Our target was a C4-type zinc ribbon domain-containing protein from the bacterial candidate phyla.

Target sequence: MNNQLQILIQLSDLDTQLEELKNERIKNKEESLGFKVQAKETEIKKFRDSLRKRISSEMLNQYDRILKRYKMRAVAQVNDGVCYGCFMALPTSYVSELDRNNKIITCPNCGRILFWIE

Starting nanobody sequence: QVQLVESGGGLVQPGGSLRLSCAASGRTLSSYEDNWVRQPPGKGLEWVSGIYNFNGSTTYADSVEGRFTIIRDNDKKMVYLQMTSLKTEDTAVYYCARTDERGRGKVYEGQGTQVTVSS

Modelled complex:
């Protein structure tokens, strides 16, 4: 798997986790629970920021644009030729077998960064 | 296994309104999202709208923003698409789809409901 793609997948997971923790922190304003969630949130933010430094500016700009547009999930799995971000079938022959996970490829419909499991 | 069933489609005039429903069976997932997609006649699927379970955040395709509203009712296990100011271009079969675990893993989808916008 392409190194930039691996980092983008991890970044997408961390950004989703941060949104989940942010929502949990708001719901749990009690002192003890709130402090534990805030500490975990701070730890994940540090790791997130370190990952962002390892991504090319071009790919990070694409990632951030998609995240702003769709709120979450700037990176999407492809399954049976379907982008699981927008549920559109990819054009036949859009991505060769050799290019899957070896090149950074975006969905032609939603612009999400694509990856394949396997 | 989760089963999704769409309903509420029909024939409506341009400028009219419809409310689509998506009924879900099975267990509610903690990190799932619900989406509406549509298939216009002779064309591929087009994403319409999404809602995230954990915070209720919504997203819309540019073509429907301001006219369509996605609504989730966790108690009734229902997702709705409130459509207003309908255009002939909105004619399609509408499907609901559910993903789990941050948009990873299995996608569940229904059989669709026809919306026809015609004079």
């Amino acid at each position: 798997m392409n190194n930039q793609l691996q980092i983008l997948i991890q970044l997408s997971d961390l950004d989703t986790q941060l949104e989940e923790l942010k929502n949990e922190r708001i719901k749990n304003k009690e002192e003890s629970l709130g402090f534990k969630v805030q500490a975990k949130e701070t730890e994940i933010k540090k790791f997130r920021d370190s990952l962002r430094k390892r991504i090319s500016s071009e790919m990070l700009n694409q990632y951030d644009r998609i995240l702003k547009r769709y709120k979450m999930r700037a990176v999407a799995q492809v399954n049976d030729g379907v982008c699981y971000g927008c549920f559109m079938a990819l054009p036949t022959s859009y991505v060769s077998e050799l290019d899957r996970n070896n090149k950074i490829i975006t969905c032609p419909n939603c612009g999400r960064i694509l990856f394949w499991i396997e | 296994q989760v089963q999704l069933v769409e309903s509420g489609g029909g024939l409506v005039q341009p400028g009219g309104s419809l409310r689509l429903s998506c009924a879900a069976s099975g267990r509610t997932l903690s990190s799932y999202e619900d989406n509406w997609v549509r298939q216009p006649p002779g064309k591929g699927l087009e994403w319409v709208s999404g809602i995230y379970n954990f915070n209720g955040s919504t997203t819309y395709a540019d073509s429907v923003e301001g006219r369509f509203t996605i609504i989730r009712d966790n108690d009734k296990k229902m997702v709705y698409l409130q459509m207003t100011s309908l255009k002939t271009e909105d004619t399609a079969v509408y499907y609901c789809a559910r993903t789990d675990e941050r948009g990873r893993g299995k996608v569940y989808e229904g059989q669709g409901t026809q919306v026809t916008v015609s004079s």

All the structures and binding changes here were computed, and none was measured.

The first trial changed the binder's Arg102 to Glu, numbering sequentially along the chain. The arginine had rested against the target's Thr16 and formed a salt bridge with its Glu20. This variant was predicted to be a weaker binder than the starting design, and it had no reliable placement on the target. Reversing the charge probably turned an attraction to Glu20 into a repulsion.

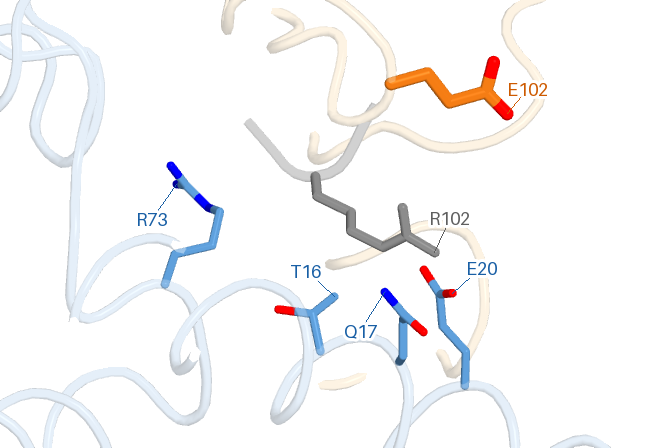
Arg102 to Glu is overlaid on the earlier design's pose, with the old side chain gray, the new one orange, and target residues Thr16, Gln17, Glu20 and Arg73 blue. The close-ups each come from a single predicted structure, whose polar contacts are dashed; the description keeps to bonds found in a majority of the models.

The second trial changed the binder's Arg104 to Gly, where the arginine had paired with the target's Asp13. Under this edit, the modelled interaction was disfavoured, and no clear binding geometry emerged. Glycine removed a long, positive side chain and allowed more backbone motion, either of which could have been the cost.

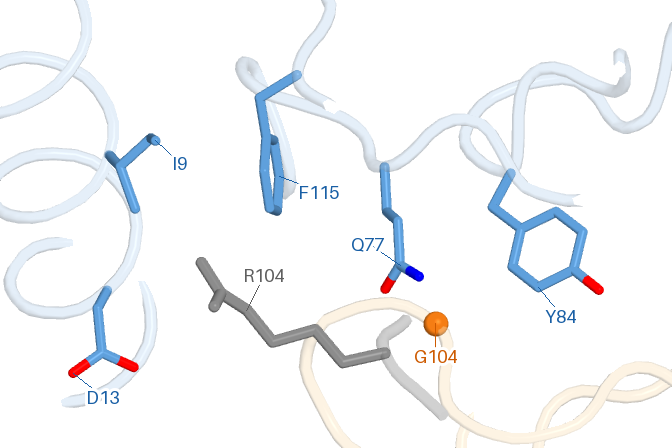
Arg104 to Gly is shown near target residues Asp13, Gln77, Tyr84 and Phe115.

Trial three changed Arg102 to Ser, again at the binder's contact with target Thr16 and Glu20. With serine there, the nanobody was predicted to bind more loosely, and its position became uncertain. Serine brought no opposing charge, which suggested that simply losing the arginine's reach and positive charge was enough to hurt.

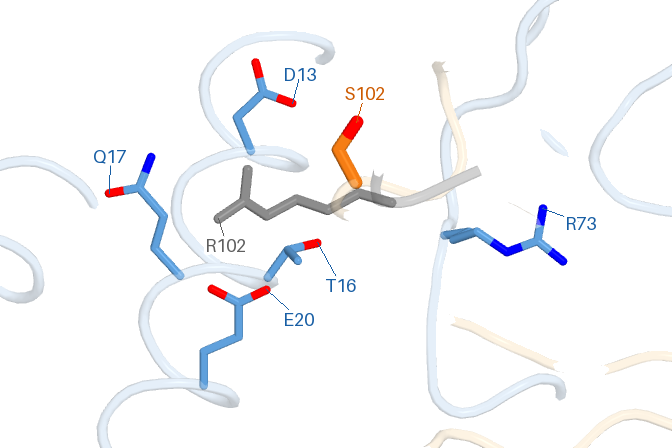
Arg102 to Ser is shown with target residues Asp13, Thr16, Gln17 and Glu20.

Trial four changed Asn35 to Met in the binder's CDR1, where asparagine had lain against the target's Phe87. Predicted recognition of the target was poorer, with no dependable pose to inspect. Methionine often suits an aromatic neighbour, but here the longer side chain may have lacked room.

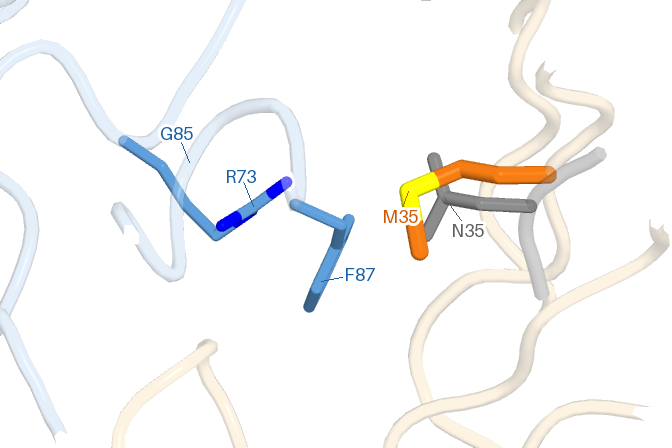
Asn35 to Met appears beside target residues Arg73, Gly85 and Phe87.

Trial five changed Thr59 to Tyr in CDR2. The threonine had sat against the target's Tyr70 and Lys71. The variant was computed to be a weaker binder than the starting design, which remained the best design so far. Its contacts could not be assigned reliably, but a large ring may have crowded a target loop that accommodated the compact threonine.

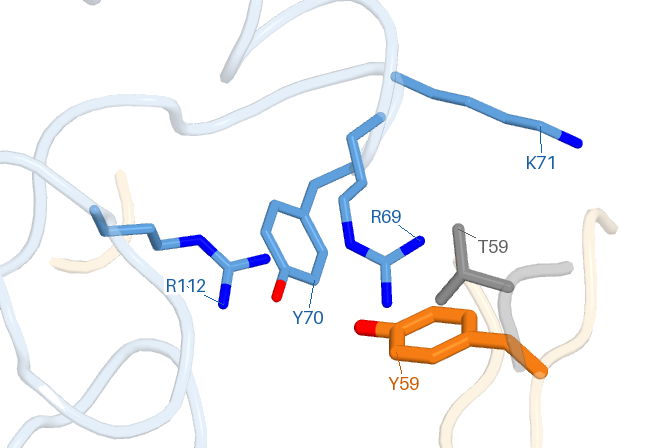
Thr59 to Tyr is shown with target residues Arg69, Tyr70 and Lys71.

Trial six combined three binder edits: Tyr52 to Ile, Glu101 to Leu and Arg104 to Lys. Tyr52, in CDR2, had touched target Met72 and hydrogen-bonded to the backbone of Tyr70 and Met72. Glu101, in CDR3, had lacked a steady partner, while Arg104 had paired with target Asp13. Under these edits, the predicted interaction was strongly favoured, and all three were carried forward in the best design so far.

Ile52 kept the Met72 contact without the hydrogen bonds, Leu101 settled against target Met72 and Arg73, and Lys104 only grazed target Gln77, Phe115 and Ile117. Elsewhere, the binder's Trp47 reached target Phe87, its Arg102 reached Gln17, and its Thr99 shifted from Phe87 to Arg73. Better nonpolar packing around Met72 was a plausible explanation, although no single edit could be given the credit.

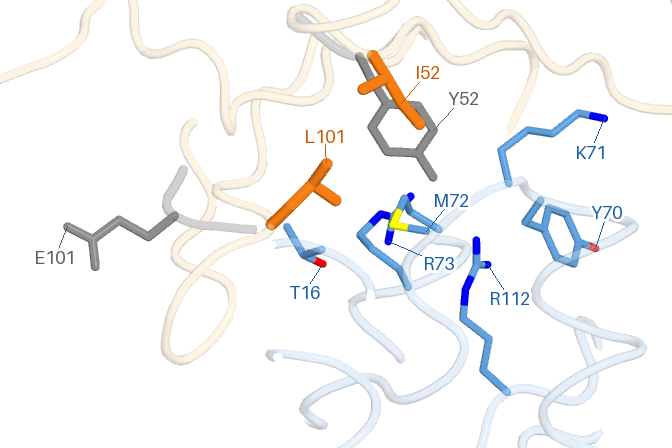
Tyr52 to Ile and Glu101 to Leu are shown around target residues Tyr70, Lys71, Met72 and Arg73.

Trial seven changed Phe54 to Tyr in CDR2. The phenylalanine had lain over Glu19 and Glu20 on a target helix, with its backbone hydrogen-bonded to target Asn23. With this edit, the nanobody was expected to bind more loosely than the best design so far. Tyrosine still touched both glutamates, but the Asn23 bond disappeared, as did the links from binder Tyr60 and Asp62 to target Arg69. Accommodating the hydroxyl may have shifted the whole binder.

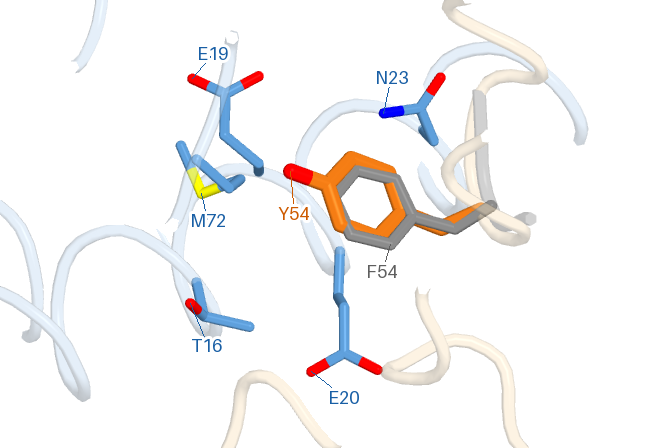
Phe54 to Tyr appears with target residues Glu19, Glu20, Asn23 and Met72.

Trial eight changed the binder's Phe54 to Arg, Lys104 to Tyr and Gly105 to Thr. On the target, Phe54 had contacted Glu19, Glu20 and Asn23, Lys104 had brushed Gln77, Phe115 and Ile117, and Gly105 had skimmed Gln77 and Tyr84. Modelled recognition was far poorer, and no trustworthy arrangement of the complex emerged. Lost ring packing or a more constrained backbone at position 105 could have contributed, but this trial could not separate them.

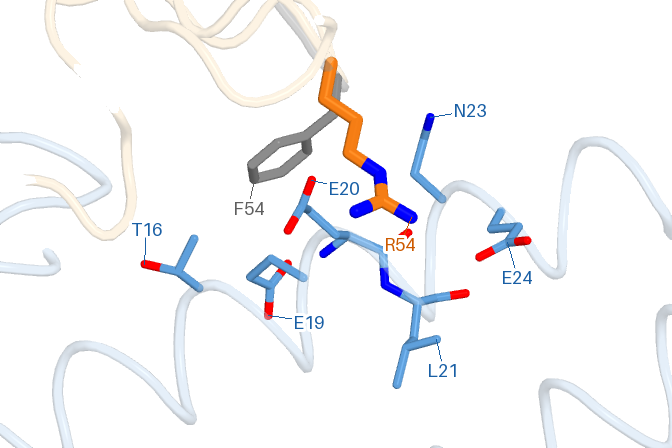
Phe54 to Arg is overlaid on the earlier design's pose near target residues Glu19, Glu20 and Asn23.

Trial nine changed the binder's Ile52 to Trp, at its contact with target Met72. This variant was predicted to be a much weaker binder than the best design so far. Tryptophan still touched Met72 and also reached target Glu19, so the contacts alone did not explain the drop. Its rigid bulk may have fitted poorly.

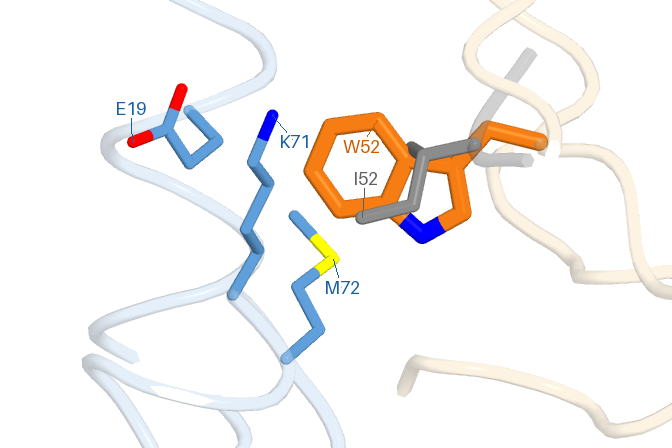
Ile52 to Trp is shown beside target residues Glu19, Lys71 and Met72.

Trial ten changed Val107 to Thr in the binder's framework, where valine had leaned on target Tyr84 and Phe87. Under this edit, the computed interaction was favoured, and Thr107 joined the best design so far. Threonine kept both aromatic partners, while binder Arg102 lost its contact with target Gln17. Nothing in those contacts accounted for the gain. Threonine has nearly the shape of valine, and its hydroxyl may have suited a partly exposed position.

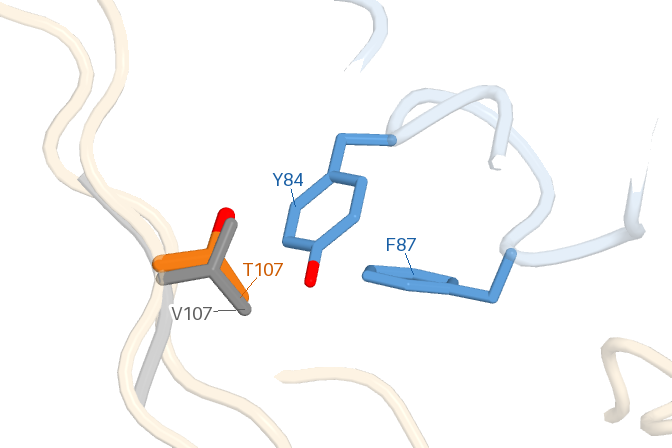
Val107 to Thr is shown against target residues Tyr84 and Phe87.

Trial eleven changed the binder's Arg102 to Trp, at the salt bridge with target Glu20. With tryptophan there, the nanobody was predicted to bind far more loosely, and it could not be placed with confidence. A large neutral ring was apparently no substitute for a flexible, positive side chain beside this acidic helix.

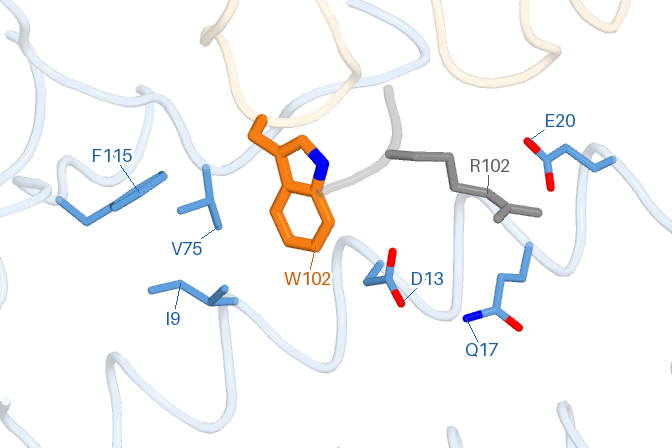
Arg102 to Trp is overlaid on the earlier design's pose near target residues Asp13, Gln17 and Glu20.

Trial twelve changed the binder's Lys104 to Tyr on its own. The lysine had been resting on target Ile117. Predicted recognition was poorer. Tyrosine kept that contact and added target Phe115, while the bonds from CDR1 to target Glu20 rearranged. The added packing did not explain the result, but losing a positive charge near the target's acidic helix might have mattered.

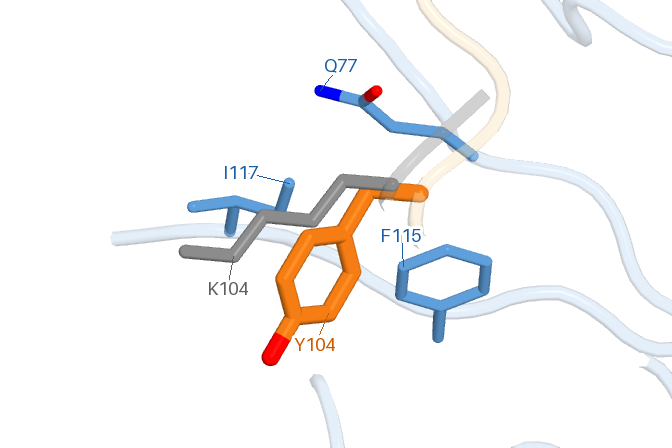
Lys104 to Tyr appears with target residues Gln77, Phe115 and Ile117.

Trial thirteen changed the binder's Thr59 to Gln, where threonine had fitted against target Tyr70 and Lys71. The variant was modelled as a weaker binder than the best design so far. Glutamine made only glancing contact with that pair. Binder Trp47 also came away from target Tyr70 and Cys86, and binder Tyr60 lost its backbone bond to target Arg69. Taken with the earlier tyrosine, this suggested that a short side chain let the surrounding surfaces meet.

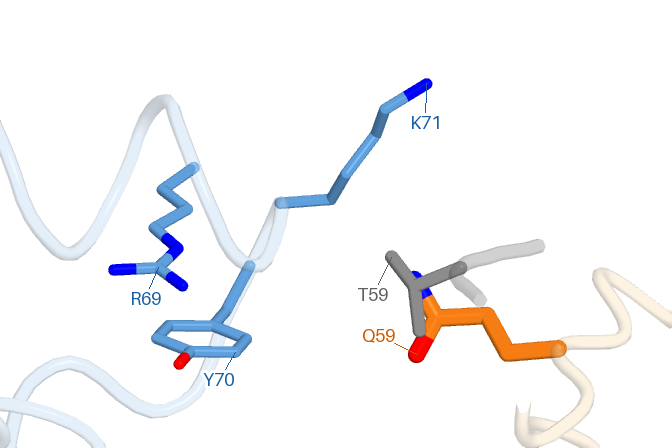
Thr59 to Gln is shown beside target residues Arg69, Tyr70 and Lys71.

Trial fourteen changed the binder's Phe54 to Arg alone. In the best design so far, the ring had touched target Glu19, Glu20, Asn23 and Met72. Under this edit, the predicted interaction was disfavoured. Arginine formed a salt bridge with Glu19 but gave up Glu20, Met72 and the backbone bond to Asn23, while binder Trp47 and Thr59 both left target Tyr70. The new charge pair probably could not repay the lost packing.

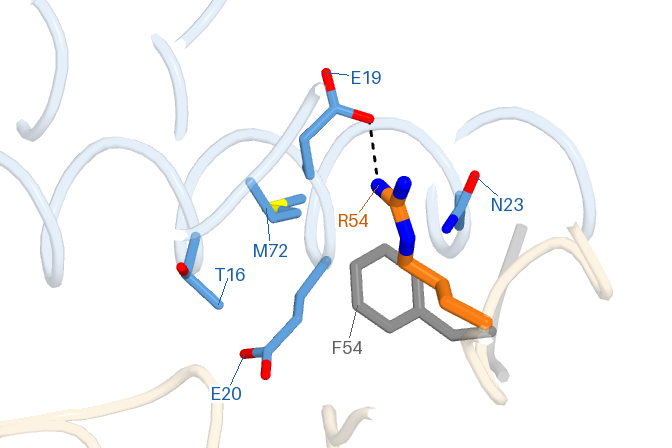
Phe54 to Arg is shown with target residues Glu19, Glu20, Asn23 and Met72.

Trial fifteen changed Glu33 to Gly in CDR1. The glutamate had formed a salt bridge with target Arg73. With glycine there, the nanobody was computed to bind much more loosely, with no well-defined pose. The edit probably deprived Arg73 of its countercharge just where binder Thr99 and Leu101 pressed against it, and it may also have loosened CDR1.

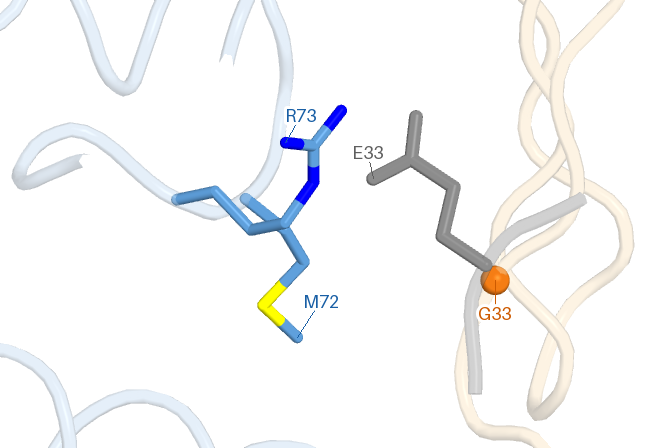
Glu33 to Gly is overlaid on the earlier design's pose beside target residues Met72 and Arg73.

Trial sixteen changed Arg102 to Tyr, again at the binder's charge pair with target Glu20. Modelled recognition was far poorer, and the binding geometry was uncertain. Acidic, small polar and aromatic replacements had now all fared worse than arginine, which pointed to the salt bridge as the likely common loss.

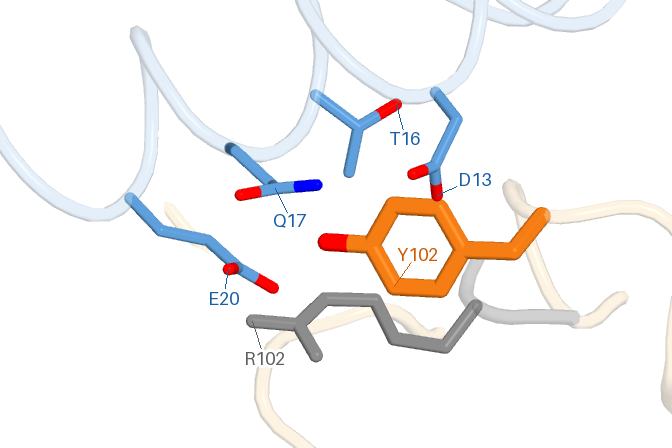
Arg102 to Tyr is overlaid on the earlier design's pose near target residues Asp13, Thr16, Gln17 and Glu20.

Trial seventeen changed Thr99 to Trp in CDR3, where threonine had nestled against target Arg73. This variant was predicted to be a far weaker binder than the best design so far. Tryptophan found no lasting partner, binder Asn35 lost target Phe87, and binder Ser31 lost target Glu20. The ring was probably too large for this spot and disturbed its neighbours.

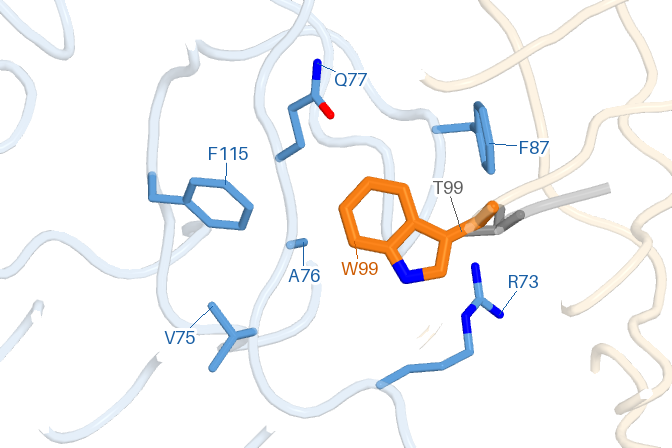
Thr99 to Trp appears among target residues Arg73, Val75, Phe87 and Phe115.

Trial eighteen changed the binder's Thr58 to Asp, Leu101 to Tyr and Lys104 to Gln. On the target, Thr58 had just brushed Lys71, Leu101 had lain against Met72 and Arg73, and Lys104 had touched Ile117. Under these edits, the computed interaction was strongly disfavoured. Asp58 had no stable contact, Tyr101 kept the leucine's partners and added target Thr16, and Gln104 stayed on Ile117. Binder Trp47 lost target Phe87. These modest changes hardly explained so large a drop, though extra bulk or a more negative binder may have contributed.

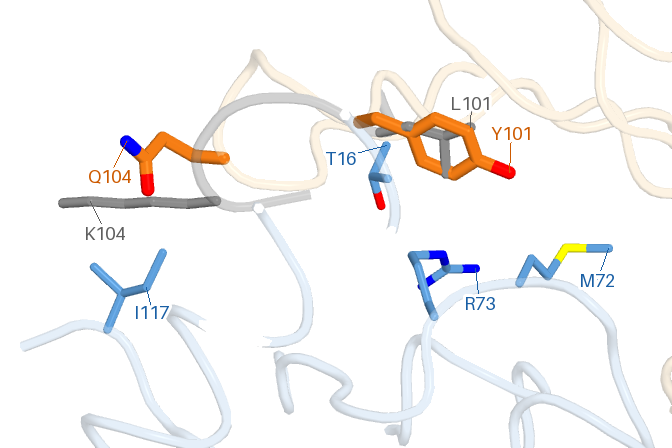
Leu101 to Tyr and Lys104 to Gln are shown with target residues Thr16, Met72, Arg73 and Ile117.

Trial nineteen changed the binder's Ser31 to Lys, Thr99 to Asp and Gly105 to His. On the target, Ser31 had hydrogen-bonded to Glu20, Thr99 had touched Arg73, and Gly105 had grazed Gln77. With these edits, the nanobody was predicted to bind far more loosely, and no reliable pose emerged. The lysine and aspartate looked complementary to the nearby target charges, but poor geometry or the cost of burying them may have outweighed that. The histidine could equally have been responsible.

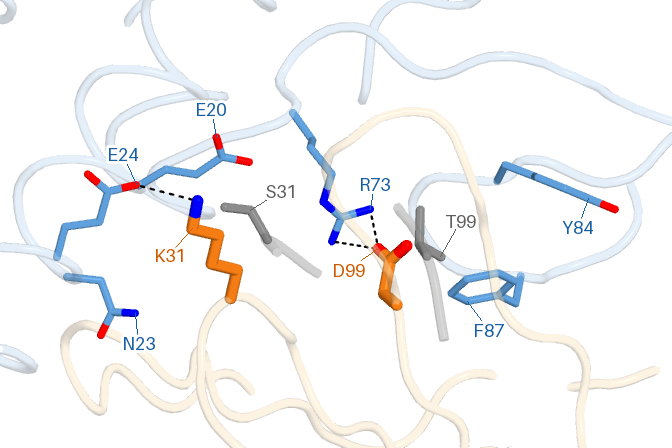
Thr99 to Asp and Ser31 to Lys are shown near target residues Glu20, Asn23, Arg73 and Phe87.

The best design overall came from trial ten and carried Tyr52 to Ile, Glu101 to Leu, Arg104 to Lys and Val107 to Thr. It was predicted to bind far better than the start, with moderate confidence in the modelled interface.

Final sequence: QVQLVESGGGLVQPGGSLRLSCAASGRTLSSYEDNWVRQPPGKGLEWVSGIINFNGSTTYADSVEGRFTIIRDNDKKMVYLQMTSLKTEDTAVYYCARTDLRGKGKTYEGQGTQVTVSS

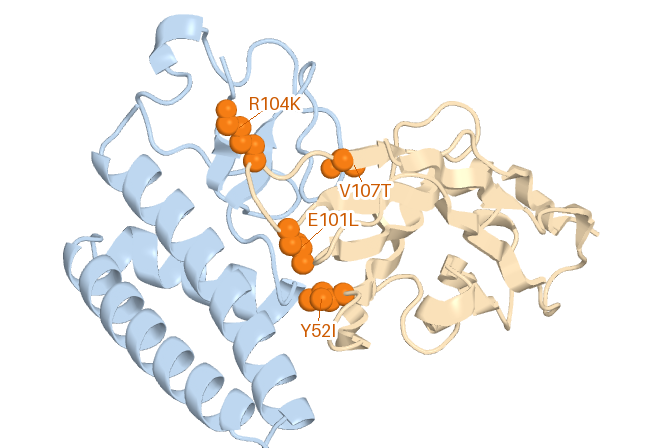
The whole final complex is shown with the target pale blue, the binder pale orange, and the side chains that differ from the start as orange spheres.

So what did this target want from a binder? The predictions favoured well-placed charges, above all the binder's Arg102 facing target Glu20 and its Glu33 facing target Arg73. Around target Met72, they favoured the nonpolar side chains of Ile52 and Leu101, which arrived together with Lys104 and shared the credit with it. They also preferred phenylalanine at binder position 54, against the target helix, to either tyrosine or arginine.

The target's Phe87 was cradled by the binder's Asn35, Val37, Trp47, Ala97 and Thr107, with threonine preferred to valine at the last of these. The target loop from Arg69 to Lys71 was held by the binder's Trp47, Thr59, Asp62 and the backbone of Tyr60.

The predictions argued against enlarging binder positions 35, 59 and 99, putting tryptophan at 52, or removing the charges at 33, 102 and 104. Overall they favoured side chains that fitted without disturbing their neighbours, since an extra contact or salt bridge in one place often came with losses elsewhere.